The target is NAD(+) kinase from Metallosphaera.

Target sequence: MKLKIISKESPQVYPLVSKAKSIAESLGYIIDETNPDIVIAIGGDGTLLRAIDFGKPIITVKAGRRSFLMDVDPQDMENVLKRLKEGDYYVYEYPLLRVSYGNIAKEVFNEAGILYDEPESIIVTAHFQETSFTSEGDGILVSTPQGSTGWSMSITGVYLGVPNALEISLVSPILSAVKSLIVPRTRIKLVMESKGYDQKARIVADGNVIGHVKPGDVVEITPSRNAIVYRFFKIDPLRGISPWRK

Starting nanobody, numbered sequentially along the chain: QVQLVESGGGLVQTGGSLRLSCAASGRTESIYAMGWFRQAPGKEREFVSSILLSGGHTFYANSVKGRFTISRDNAKNTVYLQMNSLKAEDTAVYYCAANTSTGPRINKPDSYDYWGQGTQVTVSS

Co-folded model of the target and the binder:
């Protein structure tokens, strides 16, 4: 079985990478940077996002601030790699999106959308299936179920605990009782509408600006493949967001 | 509730092929994974293969990799197991199983909530 190890770029993590490689090789794994069977991500959520690009099953190893997506403590690495050989792990699927605009195309784990660029409102229409919804405010984000505990949670307070749906999150909507729409996992087109003068807005994906749009431009957000994550310990997706915790 | 019905078992010579089918009915929208297990007389049920229905990812026991192929028909709620290059050691009752919870342990029988009645596969020399 061939492993690729990627990590958070920090001096504290480099010893963990070296130890993980040594343990893996001693157990008969091959370290293969170009054609792995599995990607091991040592770090945090940003390292996971980088691992997704390789299109292989992922194992996540903690090296810093905890999130529900980080699974393995480094001290458990040898036991985890033994269990991996035995097929003794939990298999989790995370439905991805693809955002596209012109020459830009990117897989998305948490959310993508159109956000304001200048300190004024924008008008964005979300088209899905045979309907649409228009909002004026700071923009519209489309969140995956796993992304609903991230940025979208801060906006709407909604946890999306089913894999076959998306959340359309309205960012600071003007005079709107609606803050989010839960829709089927389907293609969504976001259209920046004209207010009668030139404006610019940002295209965002997983917390990064990936481009800009003008009135009349269309950003497509489509269902993509599922990311596969192997876990060795139980997951609690609500642990970090419960108000009961102090 | 989910019901599973296997078909396609039988007698085949060493080196031959069989194709098993498993049709799911009932609340099939709740199924995350479907798979195949087998049990020879006097042995524990062992993992053969499984598929995640949403993304189509497949898993195989080492003993069947390269010889068996699992597939699905999205419209018919059916999974198939194409078994090629059959060996005497493949003789067993083959069970279809379905998991309805997220995060299954793919190769463990107790991760699967629903089971078919099984179909006999016999490989003779």
């Amino acid at each position: 079985m061939k492993l690729k190890i990627i990590s958070k770029e920090s001096p504290q993590v480099y010893p963990l990478v070296s130890k993980a490689k040594s343990i893996a090789e001693s157990l008969g794994y091959i370290i293969d940077e170009t054609n792995p069977d599995i990607v091991i991500a040592i770090g945090g959520d940003g390292t996971l996002l980088r691992a997704i690009d390789f299109g292989k099953p992922i194992i996540t190893v903690k090296a810093g601030r905890r999130s529900f997506l980080m699974d393995v403590d480094p001290q458990d690495m040898e036991n985890v790699l033994k269990r991996l050989k035995e097929g003794d792990y939990y298999v989790y699927e995370y439905p991805l999106l693809r955002v596209s605009y012109g020459n830009i195309a990117k897989e998305v784990f948490n959310e993508a959308g159109i956000l304001y660029d200048e300190p004024e409102s924008i008008i964005v229409t979300a088209h899905f299936q045979e309907t649409s919804f228009t909002s004026e405010g700071d923009g519209i984000l489309v969140s995956t179920p796993q992304g609903s505990t991230g940025w979208s949670m801060s906006i709407t307070g909604v946890y999306l605990g089913v894999p076959n749906a998306l959340e359309i999150s309205l960012v600071s909507p003007i005079l709107s009782a609606v803050k989010s729409l839960i829709v089927p996992r389907t293609r969504i087109k976001l259209v920046m509408e004209s207010k009668g003068y030139d404006q610019k807005a940002r295209i965002v994906a997983d917390g990064n600006v990936i481009g800009h749009v003008k009135p009349g431009d269309v950003v497509e957000i489509t269902p993509s493949r599922n990311a596969i994550v192997y876990r060795f310990f139980k997951i609690d997706p609500l642990r970090g967001i419960s108000p009961w915790r102090k | 509730q989910v019901q599973l019905v296997e078909s396609g078992g039988g007698l085949v010579q060493t080196g031959g092929s069989l194709r098993l089918s498993c049709a799911a009915s009932g609340r099939t929208e709740s199924i995350y994974a479907m798979g195949w297990f087998r049990q020879a007389p006097g042995k524990e049920r062992e993992f053969v293969s499984s598929i995640l229905l949403s993304g189509g990812h497949t898993f195989y026991a080492n003993s069947v990799k390269g010889r068996f192929t699992i597939s699905r028909d999205n419209a018919k709620n059916t999974v198939y197991l194409q078994m090629n290059s059959l060996k005497a050691e493949d003789t067993a009752v083959y069970y279809c199983a379905a998991n309805t919870s997220t995060g299954p342990r793919i190769n463990k029988p107790d991760s699967y909530d629903y089971w078919g009645q099984g179909t006999q596969v016999t490989v003779s020399s």

Every structure and outcome here is a computed prediction, untested by experiment.

Problem: Does changing the binder's glycine 103 to isoleucine improve on the starting design, our first incumbent?

Solution: No, it is predicted to bind more weakly. Gly103, in CDR3, only grazes the target strand carrying Tyr90, Val91 and Tyr92. Isoleucine rests against Tyr92, but its bulk may keep the loop from settling along that strand. Glycine stays.

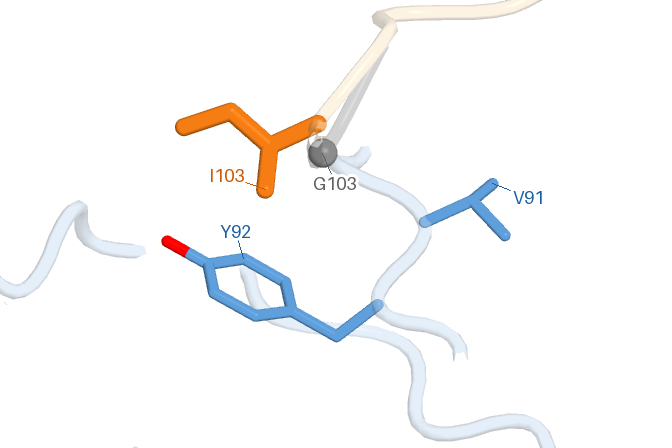
Glycine 103 to isoleucine near target Val91 and Tyr92, with the old side chain gray, the new one orange and target residues blue. The close-ups each come from a single predicted structure, whose polar contacts are dashed; only those that persist from model to model count as bonds in the text.

Problem: Could leucine 52 to histidine, glycine 55 to tyrosine and isoleucine 106 to tryptophan together boost affinity?

Solution: No, predicted binding falls sharply. In the incumbent's CDR2, Leu52 leans on the target's Glu93 and the Gly55 backbone hydrogen-bonds to it, while Ile106 in CDR3 covers the target's Val91. The variant has no reliable modelled placement. Three new rings may crowd the interface, though none can be blamed individually.

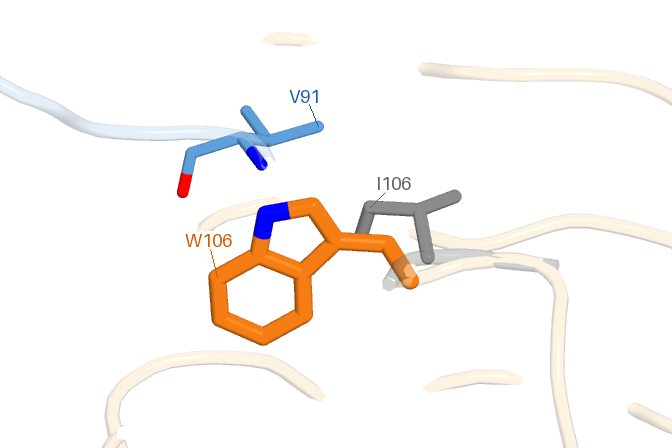
Isoleucine 106 to tryptophan near target Val91, with the variant overlaid on the earlier design's pose.

Problem: Will glycine 55 to arginine let the binder engage the target more strongly?

Solution: No, far less strongly in the prediction. A positive charge near the target's Glu93 sounds attractive, but the variant cannot be placed with confidence. Arginine may simply be too long for this spot.

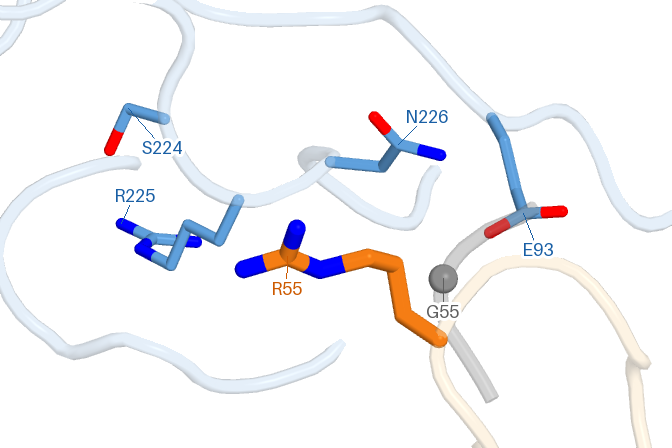
Glycine 55 to arginine, with target Glu93, Ser224, Arg225 and Asn226.

Problem: Is the glycine 55 to asparagine version a better binder than the incumbent?

Solution: No, it is predicted to be poorer. Asn55 gives up the backbone bond to the target's Glu93 and only brushes Asn226 and Ile228. The binder's Ser54 switches its hydrogen bond from Asn226 to Glu93. Leu52 gains contact with the target's Ile228 and Gly103 a backbone bond with Val91, but these apparently do not compensate.

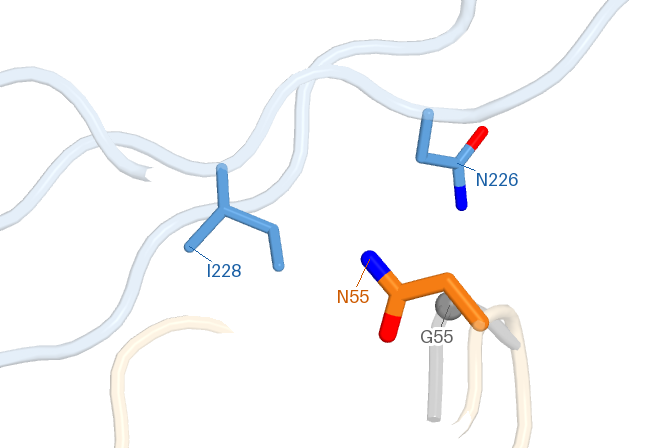
Glycine 55 to asparagine near target Asn226 and Ile228, with the old binder overlaid on the new pose.

Problem: Could leucine 52 to tyrosine, serine 54 to asparagine and asparagine 107 to aspartate raise affinity?

Solution: No, they are expected to lower it greatly, and no dependable pose emerges. The substitutions put at risk Leu52's contact with the target's Glu93, Ser54's hydrogen bond to Asn226, and Asn107's bonds to the backbone of Glu86 and Gly87. Aspartate cannot donate hydrogen bonds as asparagine does, but the trial does not isolate that effect.

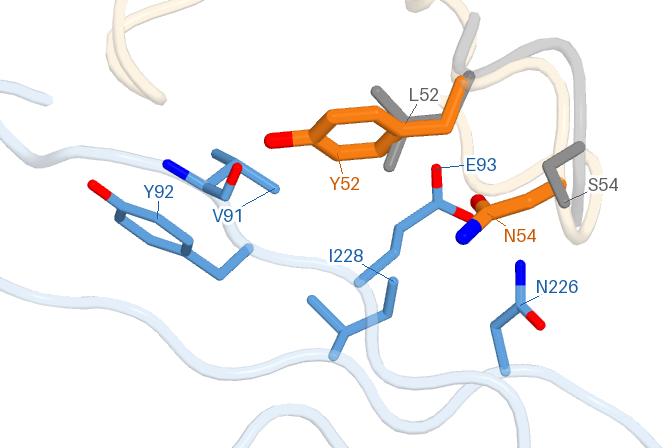
Serine 54 to asparagine and leucine 52 to tyrosine, overlaid on the earlier design's pose, with target Val91, Tyr92, Glu93, Asn226 and Ile228.

Problem: Will histidine 57 to isoleucine, phenylalanine 59 to leucine and arginine 105 to lysine tighten the binder's grip?

Solution: No, the predicted grip is much weaker, with no trustworthy pose. In the incumbent, His57 lies against the target's Ile228, Phe59 against Val91 and Tyr230, and Arg105 against Tyr90 while forming a salt bridge with Asp88. All three replacements lack the originals' flat surfaces, which may matter, though their effects cannot be separated.

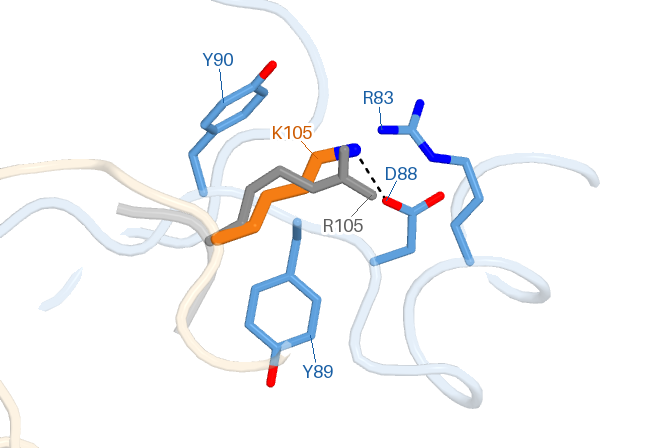
Arginine 105 to lysine, with target Arg83, Asp88, Tyr89 and Tyr90.

Problem: Does glycine 55 to threonine make a better binder than the incumbent?

Solution: Yes, it is predicted to be better. Thr55 trades the backbone bond to the target's Glu93 for packing against Asn226 and Ile228. As with asparagine, Leu52 reaches Ile228 and Ser54 bonds to Glu93, but now Ser54 also keeps its bond to Asn226. Threonine's compact, branched shape seems to fit where longer side chains do not. This becomes the incumbent.

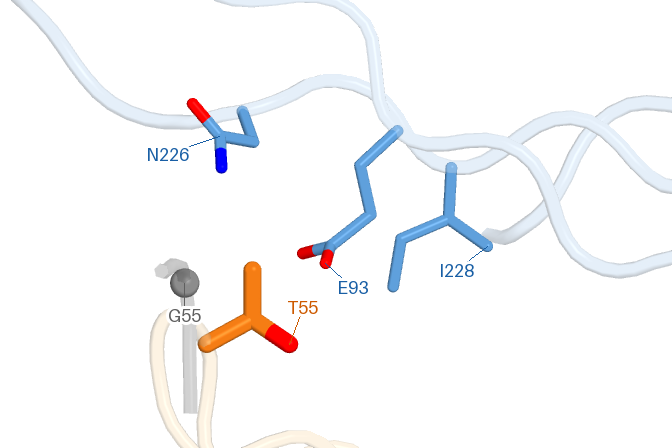
Glycine 55 to threonine, with target Glu93, Asn226 and Ile228.

Problem: Could glycine 103 to tyrosine boost affinity?

Solution: No, computed binding drops steeply, and the binder's placement becomes uncertain. Glycine sits lightly against the target's Tyr90 to Tyr92, and a large ring probably has no room there.

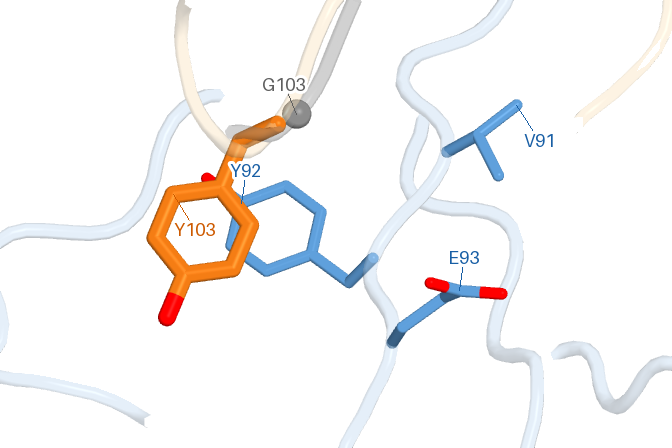
Glycine 103 to tyrosine, with target Val91, Tyr92 and Glu93.

Problem: Will arginine 105 to tryptophan let the binder hold on more strongly?

Solution: No, it is predicted to hold far less strongly, and no convincing pose is found. Tryptophan might in principle stack on the target's Tyr90, but it cannot replace the salt bridge to Asp88. Since lysine also fared badly, albeit among other substitutions, arginine's shape may matter alongside its charge.

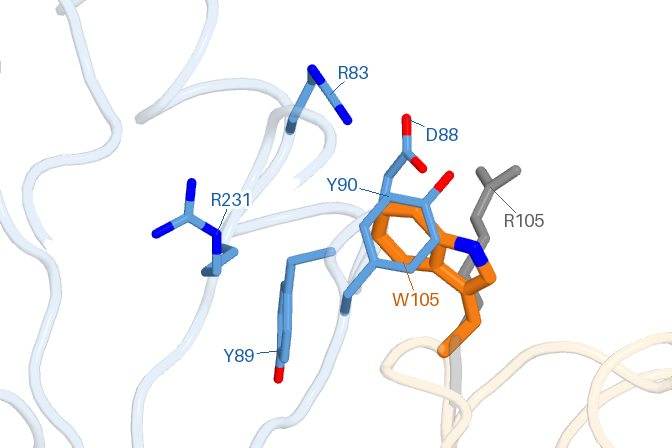
Arginine 105 to tryptophan, overlaid on the earlier design's pose, with target Arg83, Asp88, Tyr89, Tyr90 and Arg231.

Problem: Is the serine 54 to histidine version a better binder?

Solution: No, the two are predicted to be on par. Serine hydrogen-bonds to the target's Glu93 and Asn226, whereas histidine merely skims them. The contacts do not explain why this costs so little. The incumbent keeps serine.

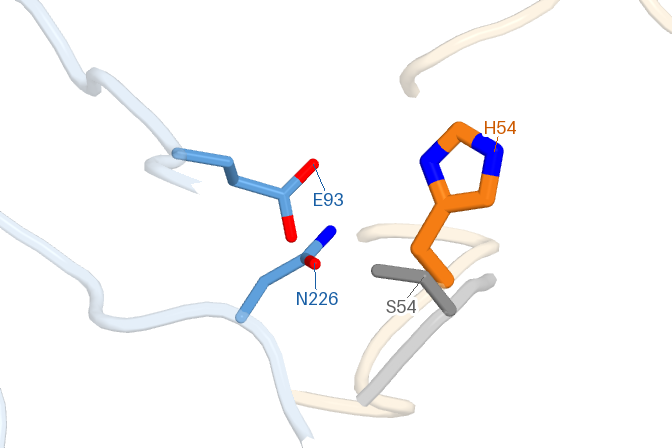
Serine 54 to histidine, with target Glu93 and Asn226.

Problem: Could threonine 102 to asparagine increase affinity?

Solution: Yes, predicted binding improves. Thr102, in CDR3, has no lasting contact with the target. Asparagine lies against the target's Tyr92 and Glu93 and hydrogen-bonds to the Glu93 backbone. Its longer reach plausibly lets it use the strand's exposed edge, outweighing the loss of Ser54's bond to Glu93. Asn102 joins the incumbent.

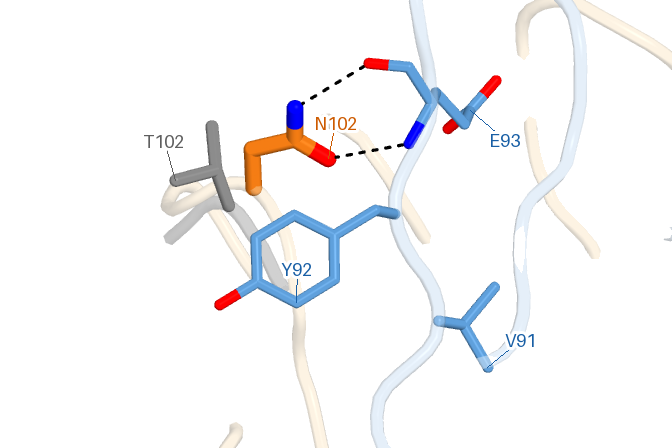
Threonine 102 to asparagine, with target Val91, Tyr92 and Glu93.

Problem: Will glycine 103 to alanine let the binder engage more strongly?

Solution: No, the prediction is much weaker binding. In this incumbent, Gly103 makes a backbone-to-backbone hydrogen bond with the target's Val91. Alanine instead touches Tyr92, and neighboring Asn102 loses its hold on Tyr92 and Glu93. New contacts from the binder's Ser54, Ile106 and Asn107 do not rescue it. Even a methyl group seems to disturb this loop, so glycine remains.

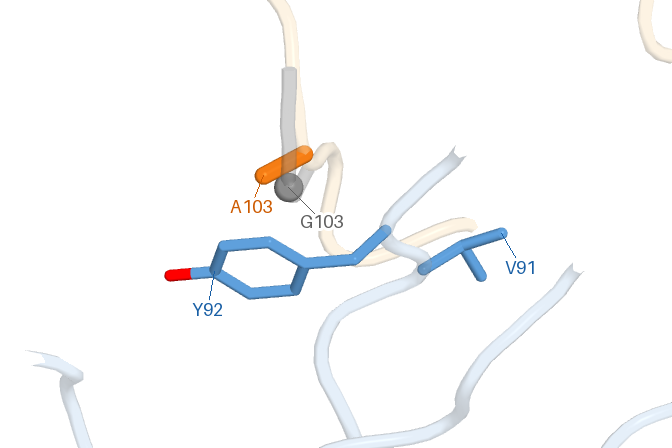
Glycine 103 to alanine, with target Val91 and Tyr92.

Problem: Do tyrosine 32 to phenylalanine, serine 101 to threonine and proline 104 to serine together beat the incumbent?

Solution: Yes, they give a better predicted binder. In CDR1, Tyr32 hardly reaches the target's Glu93 and Pro163, while Phe32, without the hydroxyl, settles against Val91 and Glu93. Position 101 makes no stable contact either way, and Ser104 keeps proline's backbone bond with Val91.

Elsewhere, Thr55 now touches and hydrogen-bonds to Glu93, though Asn102 leaves Tyr92 and Arg105 comes near the target's similarly charged Arg83. No single substitution can claim the gain, and all three carry forward.

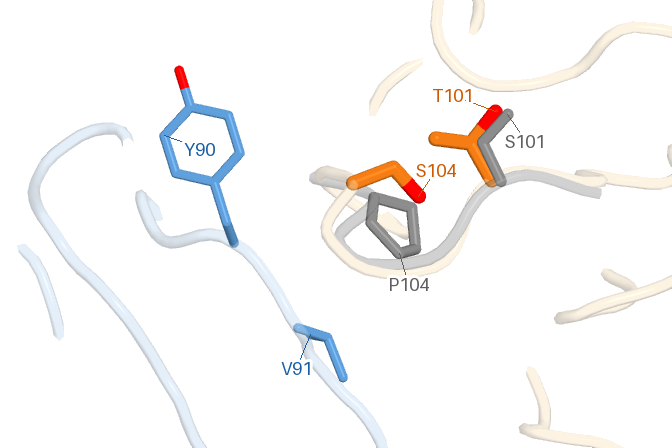
Proline 104 to serine and serine 101 to threonine, with target Tyr90 and Val91.

Problem: Could phenylalanine 32 to tryptophan boost affinity?

Solution: No, predicted binding stays about level. Tryptophan still covers the target's Val91 and swaps packing on Glu93 for a hydrogen bond. Meanwhile, Leu52 loses contact with Val91 and Thr55 stops packing against Glu93, so gains and losses may cancel. Phenylalanine stays.

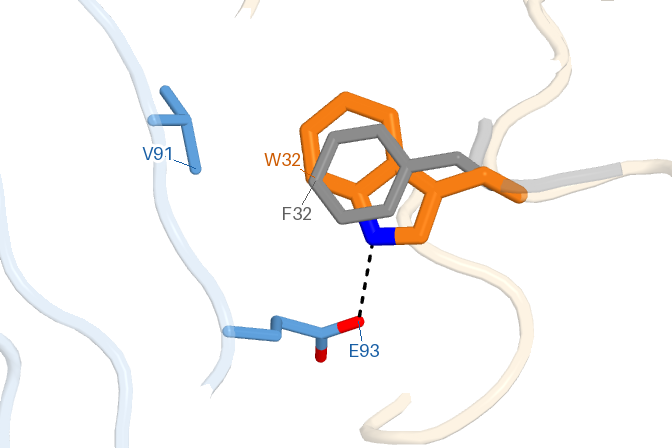
Phenylalanine 32 to tryptophan, with target Val91 and Glu93.

Problem: Will serine 54 to isoleucine let the binder engage more strongly?

Solution: No, about as strongly in the prediction. Nonpolar contact with the target's Asn226 replaces a hydrogen bond to it. As with histidine, the position looks tolerant, and serine is retained.

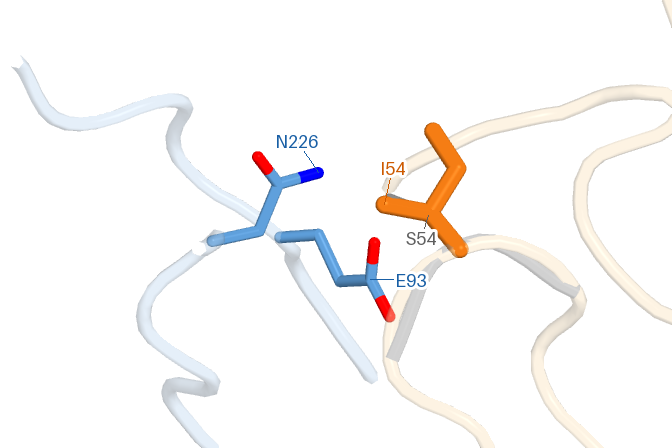
Serine 54 to isoleucine, with target Glu93 and Asn226.

The best design carries tyrosine 32 to phenylalanine, glycine 55 to threonine, serine 101 to threonine, threonine 102 to asparagine and proline 104 to serine. It is predicted to bind far better than the start, with a confidently modelled interface.

Final sequence: QVQLVESGGGLVQTGGSLRLSCAASGRTESIFAMGWFRQAPGKEREFVSSILLSTGHTFYANSVKGRFTISRDNAKNTVYLQMNSLKAEDTAVYYCAANTTNGSRINKPDSYDYWGQGTQVTVSS

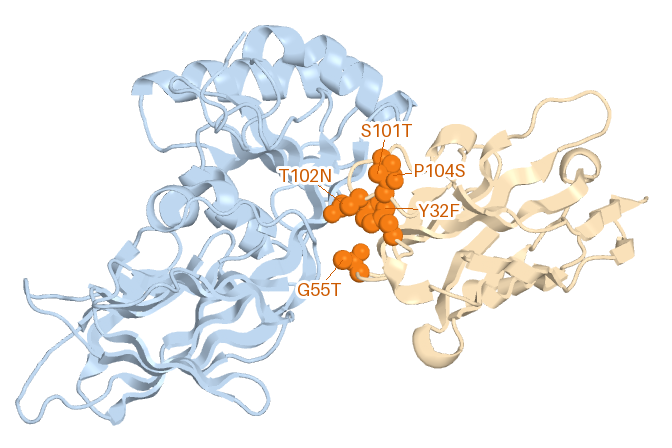
The whole final complex, with the target pale blue, the binder pale orange and side chains that differ from the start as orange spheres.

For this target, the predictions favor a CDR3 that lies close along the strand from Tyr90 to Glu93. Binder positions 103 and 104 pair with the Val91 backbone, and asparagine at 102 bonds to the Glu93 backbone. Arginine at 105 serves both Asp88 and Tyr90, while Asn107 holds the Gly87 backbone.

Around this core, the favored design surrounds the target's Val91 with nonpolar side chains: Phe32, Leu52, Phe59 and Ile106. A compact threonine at 55 fits against the target's Glu93, Asn226 and Ile228, and the binder's His57 meets Ile228 and bonds to Tyr230. Position 54 accepts serine, histidine or isoleucine, and 32 accepts either phenylalanine or tryptophan.

The predictions argue against adding a side chain at 103, placing arginine or asparagine at 55, or giving up arginine at 105. They also counsel caution in replacing several established contact residues at once.